Nanobody design against a Bacillaceae HPr domain-containing protein

A helical methionine, ringed by the binder's aromatic side chains, marks this site on the target, an HPr domain-containing protein from Bacillaceae. Every structure and binding outcome here is a computed prediction, not a measurement.

Target sequence: MIEKQYHFSASIGLARLASTLVRISNKHLSKVVVEYKGITVELDYTLESIMDVMSLDIRPGDLFHIRFVGIDEVQALQLIEDQFGKMNL

Starting nanobody: QLQLVESGGGLVQAGGSLRLSCTASGSYHYIGWFRQGPGKEREFVAVIIASSGSTYYVDSVKGRFTISRDNAKNTLYLQMNSLKSEDTAVYYCAARTGPEGSPAYWGKGTRVTVSS

Backbone model:
Amino acid sequence: MIEKQYHFSASIGLARLASTLVRISNKHLSKVVVEYKGITVELDYTLESIMDVMSLDIRPGDLFHIRFVGIDEVQALQLIEDQFGKMNL
Amino acid sequence: QLQLVESGGGLVQAGGSLRLSCTASGSYHYIGWFRQGPGKEREFVAVIIASSGSTYYVDSVKGRFTISRDNAKNTLYLQMNSLKSEDTAVYYCAARTGPEGSPAYWGKGTRVTVSS
Repeated sequence: MIEKQYHFSASIGLARLASTLVRISNKHLSKVVVEYKGITVELDYTLESIMDVMSLDIRPGDLFHIRFVGIDEVQALQLIEDQFGKMNL
Repeated sequence: QLQLVESGGGLVQAGGSLRLSCTASGSYHYIGWFRQGPGKEREFVAVIIASSGSTYYVDSVKGRFTISRDNAKNTLYLQMNSLKSEDTAVYYCAARTGPEGSPAYWGKGTRVTVSS
């Protein structure tokens, strides 16, 4: 299990963050779990997961965590961090 | 079992406005809109989170579309202004009845065509 902490930047929208996470989760066997203020959402490969992430109501400037759990967890982390670099997270 | 019924789709000229409705048969945790344009995959448009009232939009519709609801009628609205040909799609209402892992429901969709 890998867990990483991120700041939610005011320069991106929550919908863009959610869509990116779901897309990457769909390409991997590992579970991707988003946590904010003690509430967790596990991504389940559906379009509804985009709305599930948004239901966390992550505010700009706040911290949130992503957990990666599975055989390809390092690869999932690497791809997400590559995309976050492109989004200026 | 939650039922979602969309209405309000139609033909509109670019620059025009249209309001979509979605009537829900019960309670939801969140409710929102997706759309599927010709030859495209279904994409997120907008959502309301029931408990907080927070709204979120895909970037391409920010400033043009407004999601809202009338809780007395249990009805979700999407006010679409400054319509572009790219907004042509079947618009679907979608909701989840509880937190993550709870059942999700989809309407049958309502067609919006934006002519140039």

Numbering is sequential along each chain and follows no antibody scheme. The methionine is target M51, which forms a nonpolar patch with L47, I50 and M54, bordered by the target's acidic E48, D52 and D57. All mutations are in the binder, and each variant is built on the running best, initially the starting design.

The P99L mutant, changed in CDR3, should bind the target less avidly than the running best. Neither proline nor leucine holds a contact with the target here. Binder Y30 gains packing against target S55, which does not explain the decline.

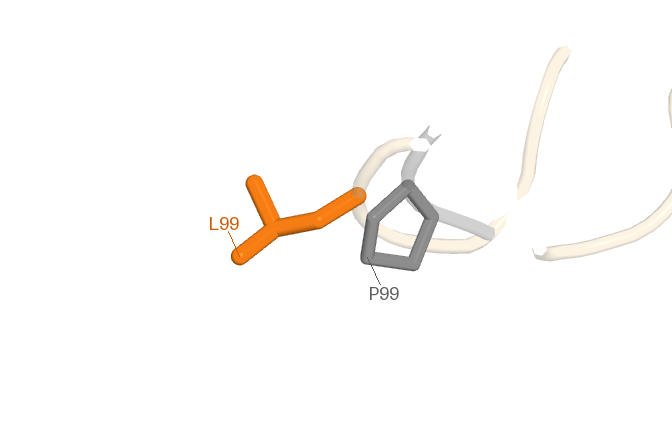
P99L, with the old side chain gray and the new one orange; target residues, blue in other close-ups, are too distant to appear. Only one of the repeated predictions is pictured each time, with dashes for its possible hydrogen bonds; the text follows the consensus of the predictions, so the two can differ.

The predicted interaction between the target and the G98R/P99L variant benefits, and it becomes the running best. Neither original residue engages the target steadily, nor does R98, but L99 now rests against target V41 and D52. Binder H29 gains packing and a hydrogen bond with target S55, while binder E100 leaves target V41 and E42, and binder W106 loses its hydrogen bond to target E48. Since P99L alone does not help, the arginine may act by reshaping the loop so that leucine can reach the surface.

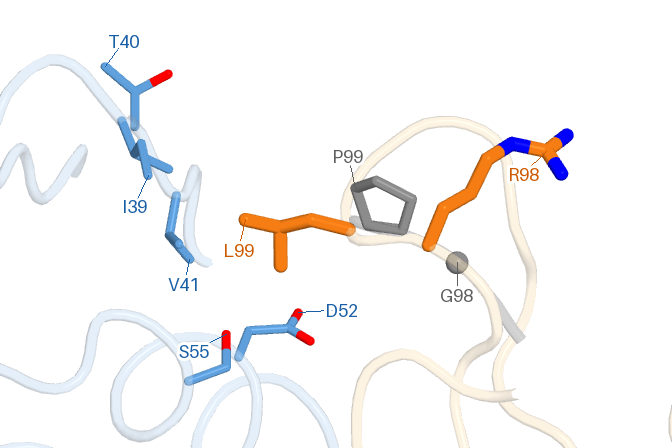
G98R/P99L with target I39, T40, V41, D52 and S55.

The binder with I49P, in CDR2, is predicted to underperform the running best by a wide margin. Isoleucine lies against target S55, whereas the proline variant cannot be placed reliably on the target. Proline restricts the backbone and removes its amide hydrogen, so it may distort the loop.

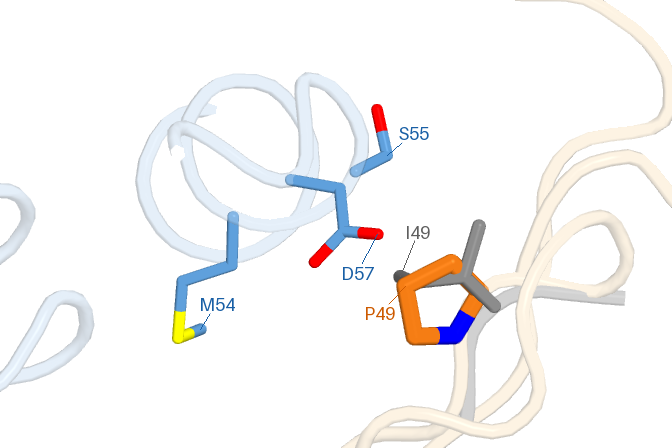
I49P with target M54, S55 and D57.

The Y30E/A94I mutant should bind far less avidly than the running best. In CDR1, Y30 covers target M51 and D52 and hydrogen-bonds to D52 and the E48 backbone. Glutamate keeps the M51 contact, loses those bonds and puts a negative charge beside D52. At the base of CDR3, I94 presses on target M51, which alanine only grazes, and binder H29 loses target S55. Charge repulsion and crowding are both plausible, but their effects cannot be separated.

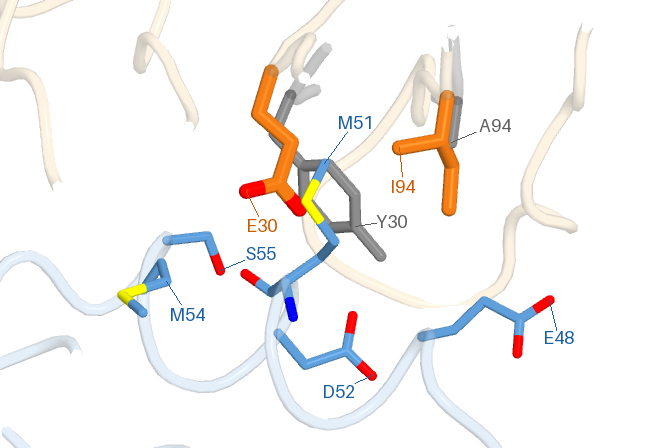
Y30E/A94I with target E48, M51, D52, M54 and S55.

The modelled interaction between the target and the Y56R variant suffers badly. Y56, at the end of CDR2, lays its ring against target L14 and M54 and hydrogen-bonds to target D57. Arginine could in principle pair with that aspartate, yet no dependable binding arrangement emerges, suggesting that charge cannot replace the ring's fit.

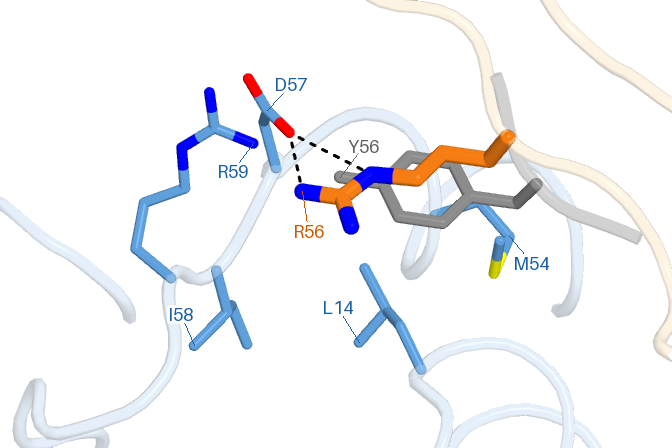
Y56R with target L14, M54, D57, I58 and R59.

The binder with Y56L is expected to fall far short of the running best. Its position on the target is also uncertain. Leucine is nonpolar but lacks tyrosine's reach and hydroxyl, so this spot probably needs packing on target L14 and M54 combined with a bond to D57.

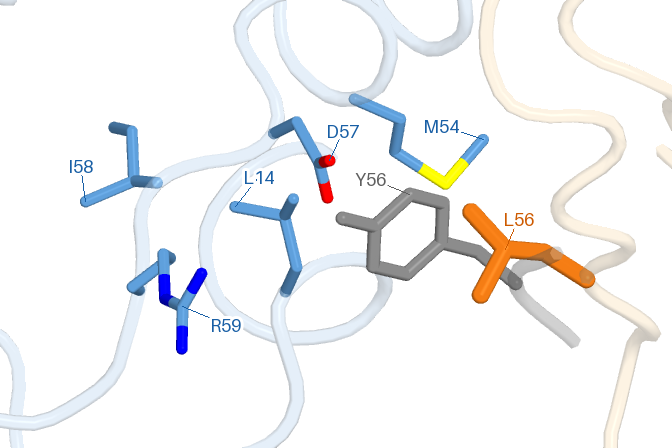
Y56L with target L14, M54, D57, I58 and R59.

The S54V mutant should bind much less avidly than the running best. This CDR2 serine hydrogen-bonds to target D57 and R59, and with valine no trustworthy complex is found. A branched side chain without a hydroxyl probably suits this charged edge poorly.

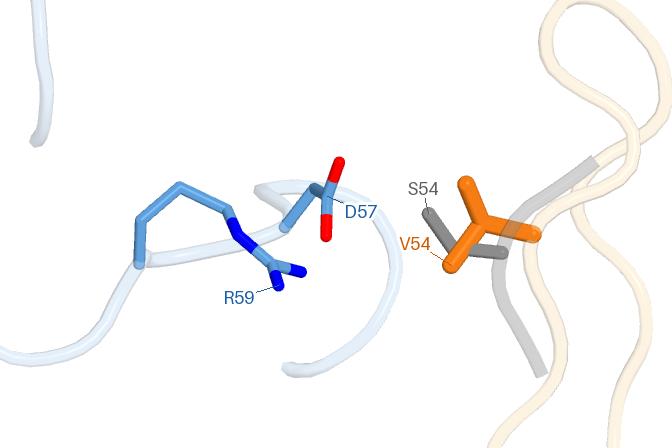
S54V with target D57 and R59.

The computed interaction between the target and the Y30F variant suffers greatly. Phenylalanine still covers target M51 and D52 and adds S55, but cannot hydrogen-bond to D52 or the E48 backbone. Binder H29 also lets go of target S55. Only the hydroxyl has been removed, so its bonds appear central to seating CDR1.

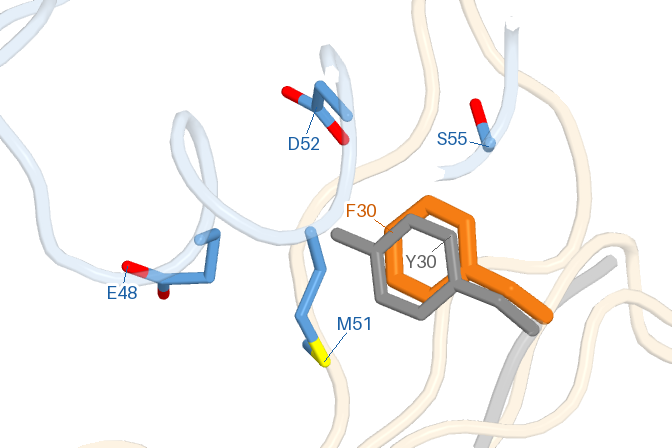
Y30F with target E48, M51, D52 and S55.

The binder with G32V, in the strand after CDR1, is predicted to trail far behind the running best. Glycine only brushes target M51, while valine sits against it. Despite added packing elsewhere, binder Y30 loses its bond to the target E48 backbone and binder F44 loses target I50. The valine probably takes up room that the methionine needs, shifting the helix.

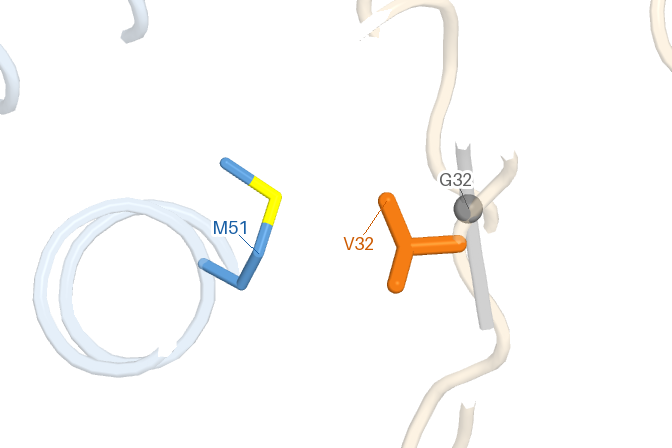
G32V with target M51.

The A104G mutant should bind the target more avidly than the running best, and it is carried forward. Alanine, late in CDR3, leans on target E48, which glycine hardly reaches. Binder R96 meanwhile gains a salt bridge with target D44, a hydrogen bond to T46 and packing against D52. Losing the methyl group may give the loop the space or flexibility to position that arginine.

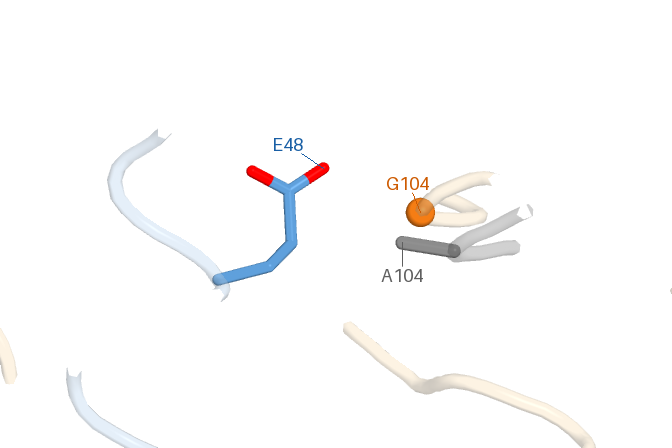
A104G with target E48.

The predicted interaction between the target and the L99Q variant suffers. Leucine's packing against target V41 and D52 disappears, glutamine finds no lasting partner, and binder H29 loses its hydrogen bond to target S55. A polar amide presumably gains less from lying on a valine than leucine does.

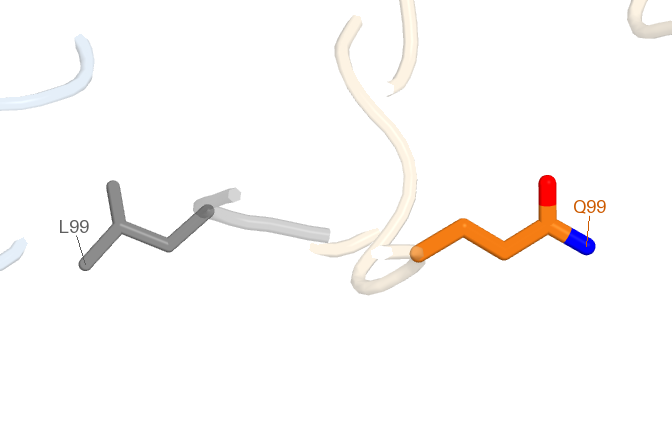
L99Q, with the old binder laid onto the new pose and no target residue near enough to draw.

The binder with S52H, in CDR2, is expected to underperform the running best severely. Histidine hydrogen-bonds to target D57 just as serine does. Farther away, binder R96 loses its bond to target T46 and binder W106 picks up target L47. These small changes do not explain so large a drop.

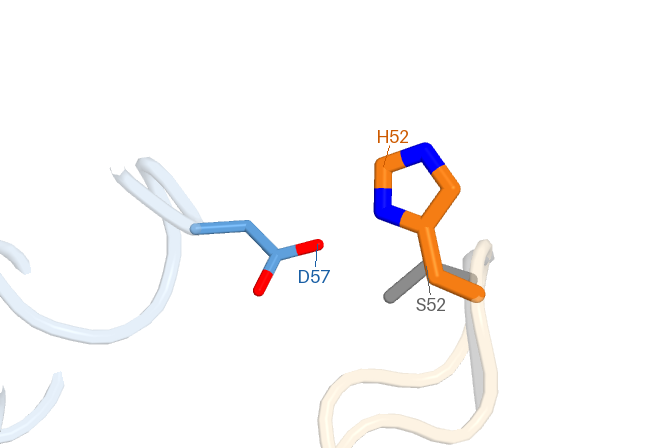
S52H with target D57.

The H29Y mutant should bind less avidly than the running best. In CDR1, histidine both touches target S55 and hydrogen-bonds to it, whereas tyrosine keeps only the packing. The bond from binder R96 to target T46 also goes. The smaller ring probably places a nitrogen where tyrosine cannot place its hydroxyl.

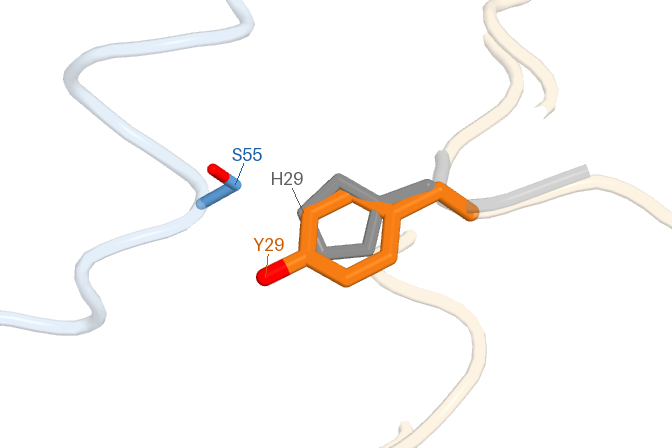
H29Y with target S55.

The modelled interaction between the target and the S54K/E100I variant suffers heavily. Beforehand, binder S54 bonds to target D57 and R59, and binder E100 only skims target T40. Afterwards the complex is too uncertain to read. Losing the serine hydroxyl would fit the S54V result, though E100I may contribute.

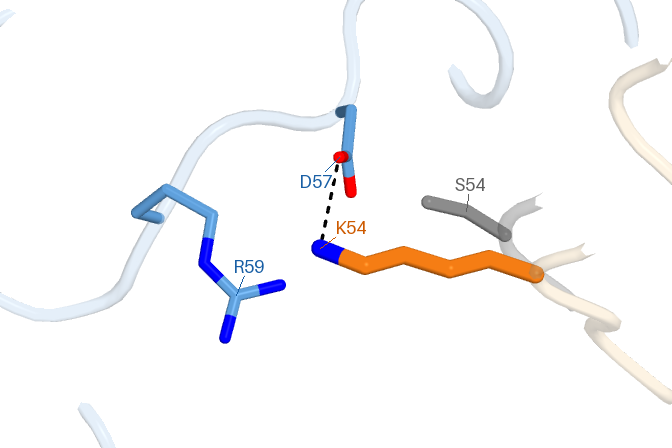
S54K with target D57 and R59.

The binder with S52R is predicted to underperform the running best. Serine's hydrogen bond to target D57 becomes a salt bridge, but the arginine also lies against the like-charged target R59, and binder R96 loses its links to target D44 and T46. Both larger residues tried at binder position 52 keep D57 and still fare worse, so compactness may matter here.

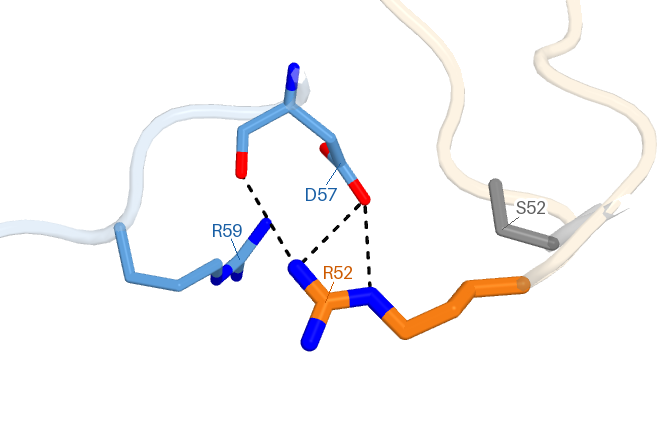
S52R with target D57 and R59.

The E100N mutant should bind more avidly than the running best, and it takes over that role. In CDR3, glutamate makes only glancing contact with target T40, whereas asparagine hydrogen-bonds to the backbone of target T40 and E42. An amide can both donate and accept hydrogen bonds, which likely suits this strand, and removing a negative charge near an acidic surface may also help.

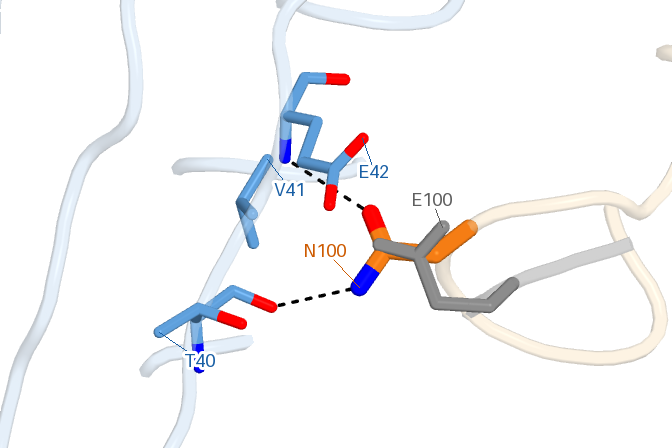
E100N with target T40, V41 and E42.

The computed interaction between the target and the N100T variant suffers. The backbone bonds to target T40 and E42 vanish, and threonine forms no stable contact in their place. It is also neutral and polar, so asparagine's advantage probably depends on the reach and geometry of its amide.

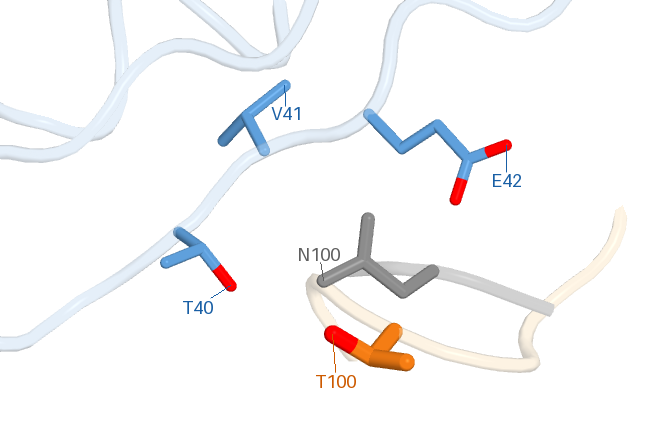
N100T with target T40, V41 and E42.

The binder with I49W is expected to do far worse than the running best. Tryptophan keeps isoleucine's contact with target S55 and extends to M54, but binder V47 loses target M54 and binder H29 loses target S55 entirely. The large ring seems to gain its contact by displacing its neighbors.

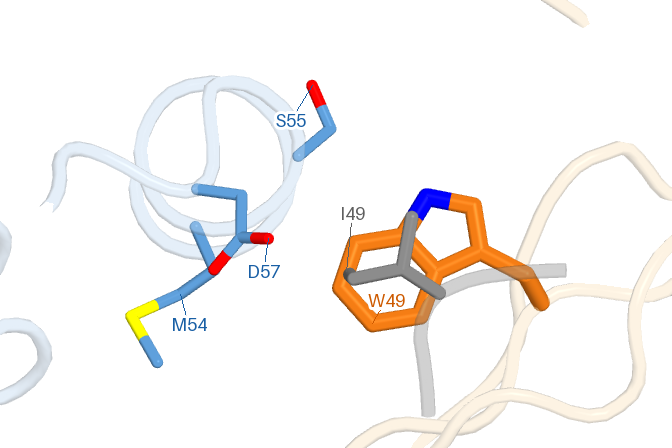
I49W with target M54, S55 and D57.

The Y56W/G104N mutant should bind far less avidly than the running best. W56 retains tyrosine's contacts and adds packing on target D57 and R59, while N104 touches and hydrogen-bonds to target E48, which glycine scarcely meets. However, binder H29 comes off target S55 and binder R96 loses target T46. Added bulk at either position may disturb the overall fit, and neither mutation is tested alone.

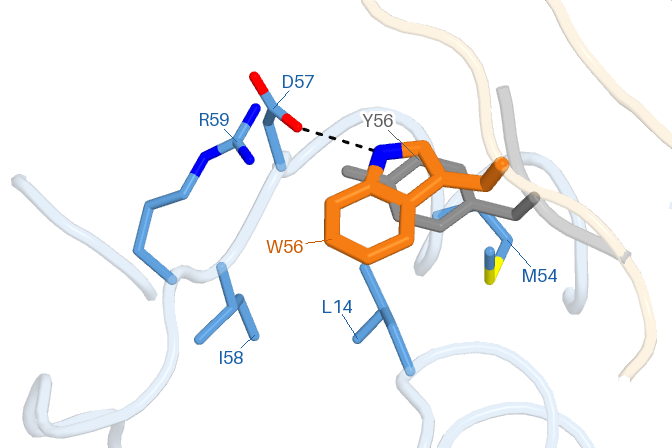
Y56W with target L14, M54, D57, I58 and R59.

The best design overall carries G98R/P99L/E100N/A104G, all in CDR3. It is predicted to bind far better than the starting nanobody, and its interface is modelled with confidence.

Final sequence: QLQLVESGGGLVQAGGSLRLSCTASGSYHYIGWFRQGPGKEREFVAVIIASSGSTYYVDSVKGRFTISRDNAKNTLYLQMNSLKSEDTAVYYCAARTRLNGSPGYWGKGTRVTVSS

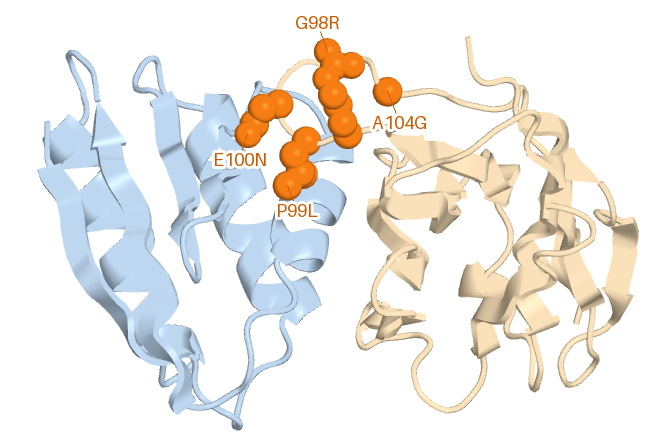
The whole final complex, with the target pale blue, the binder pale orange and the side chains that differ from the start as orange spheres.

The predictions favor a binder that cradles the target's nonpolar patch without crowding it. Binder F34, F44 and V47 together cover target L47, I50, M51 and M54, with glycine at binder position 32 leaving room. Tyrosine is favored at binder positions 30 and 56, where the rings cover methionines and the hydroxyls can reach target D52 and D57 respectively. Target S55 is best served by binder H29 and I49, and target D57 by small serines at binder positions 52 and 54.

In CDR3, the predictions favor R96 between target D44 and D52, leucine at 99 when accompanied by R98, an asparagine amide at 100 against the target's strand backbone, and glycine at 104. They disfavor removing the hydroxyl at binder position 30 or 54, putting proline at 49, bringing like charges near target D52 or R59, and adding bulk against the target helix, even when the larger side chain makes new contacts of its own.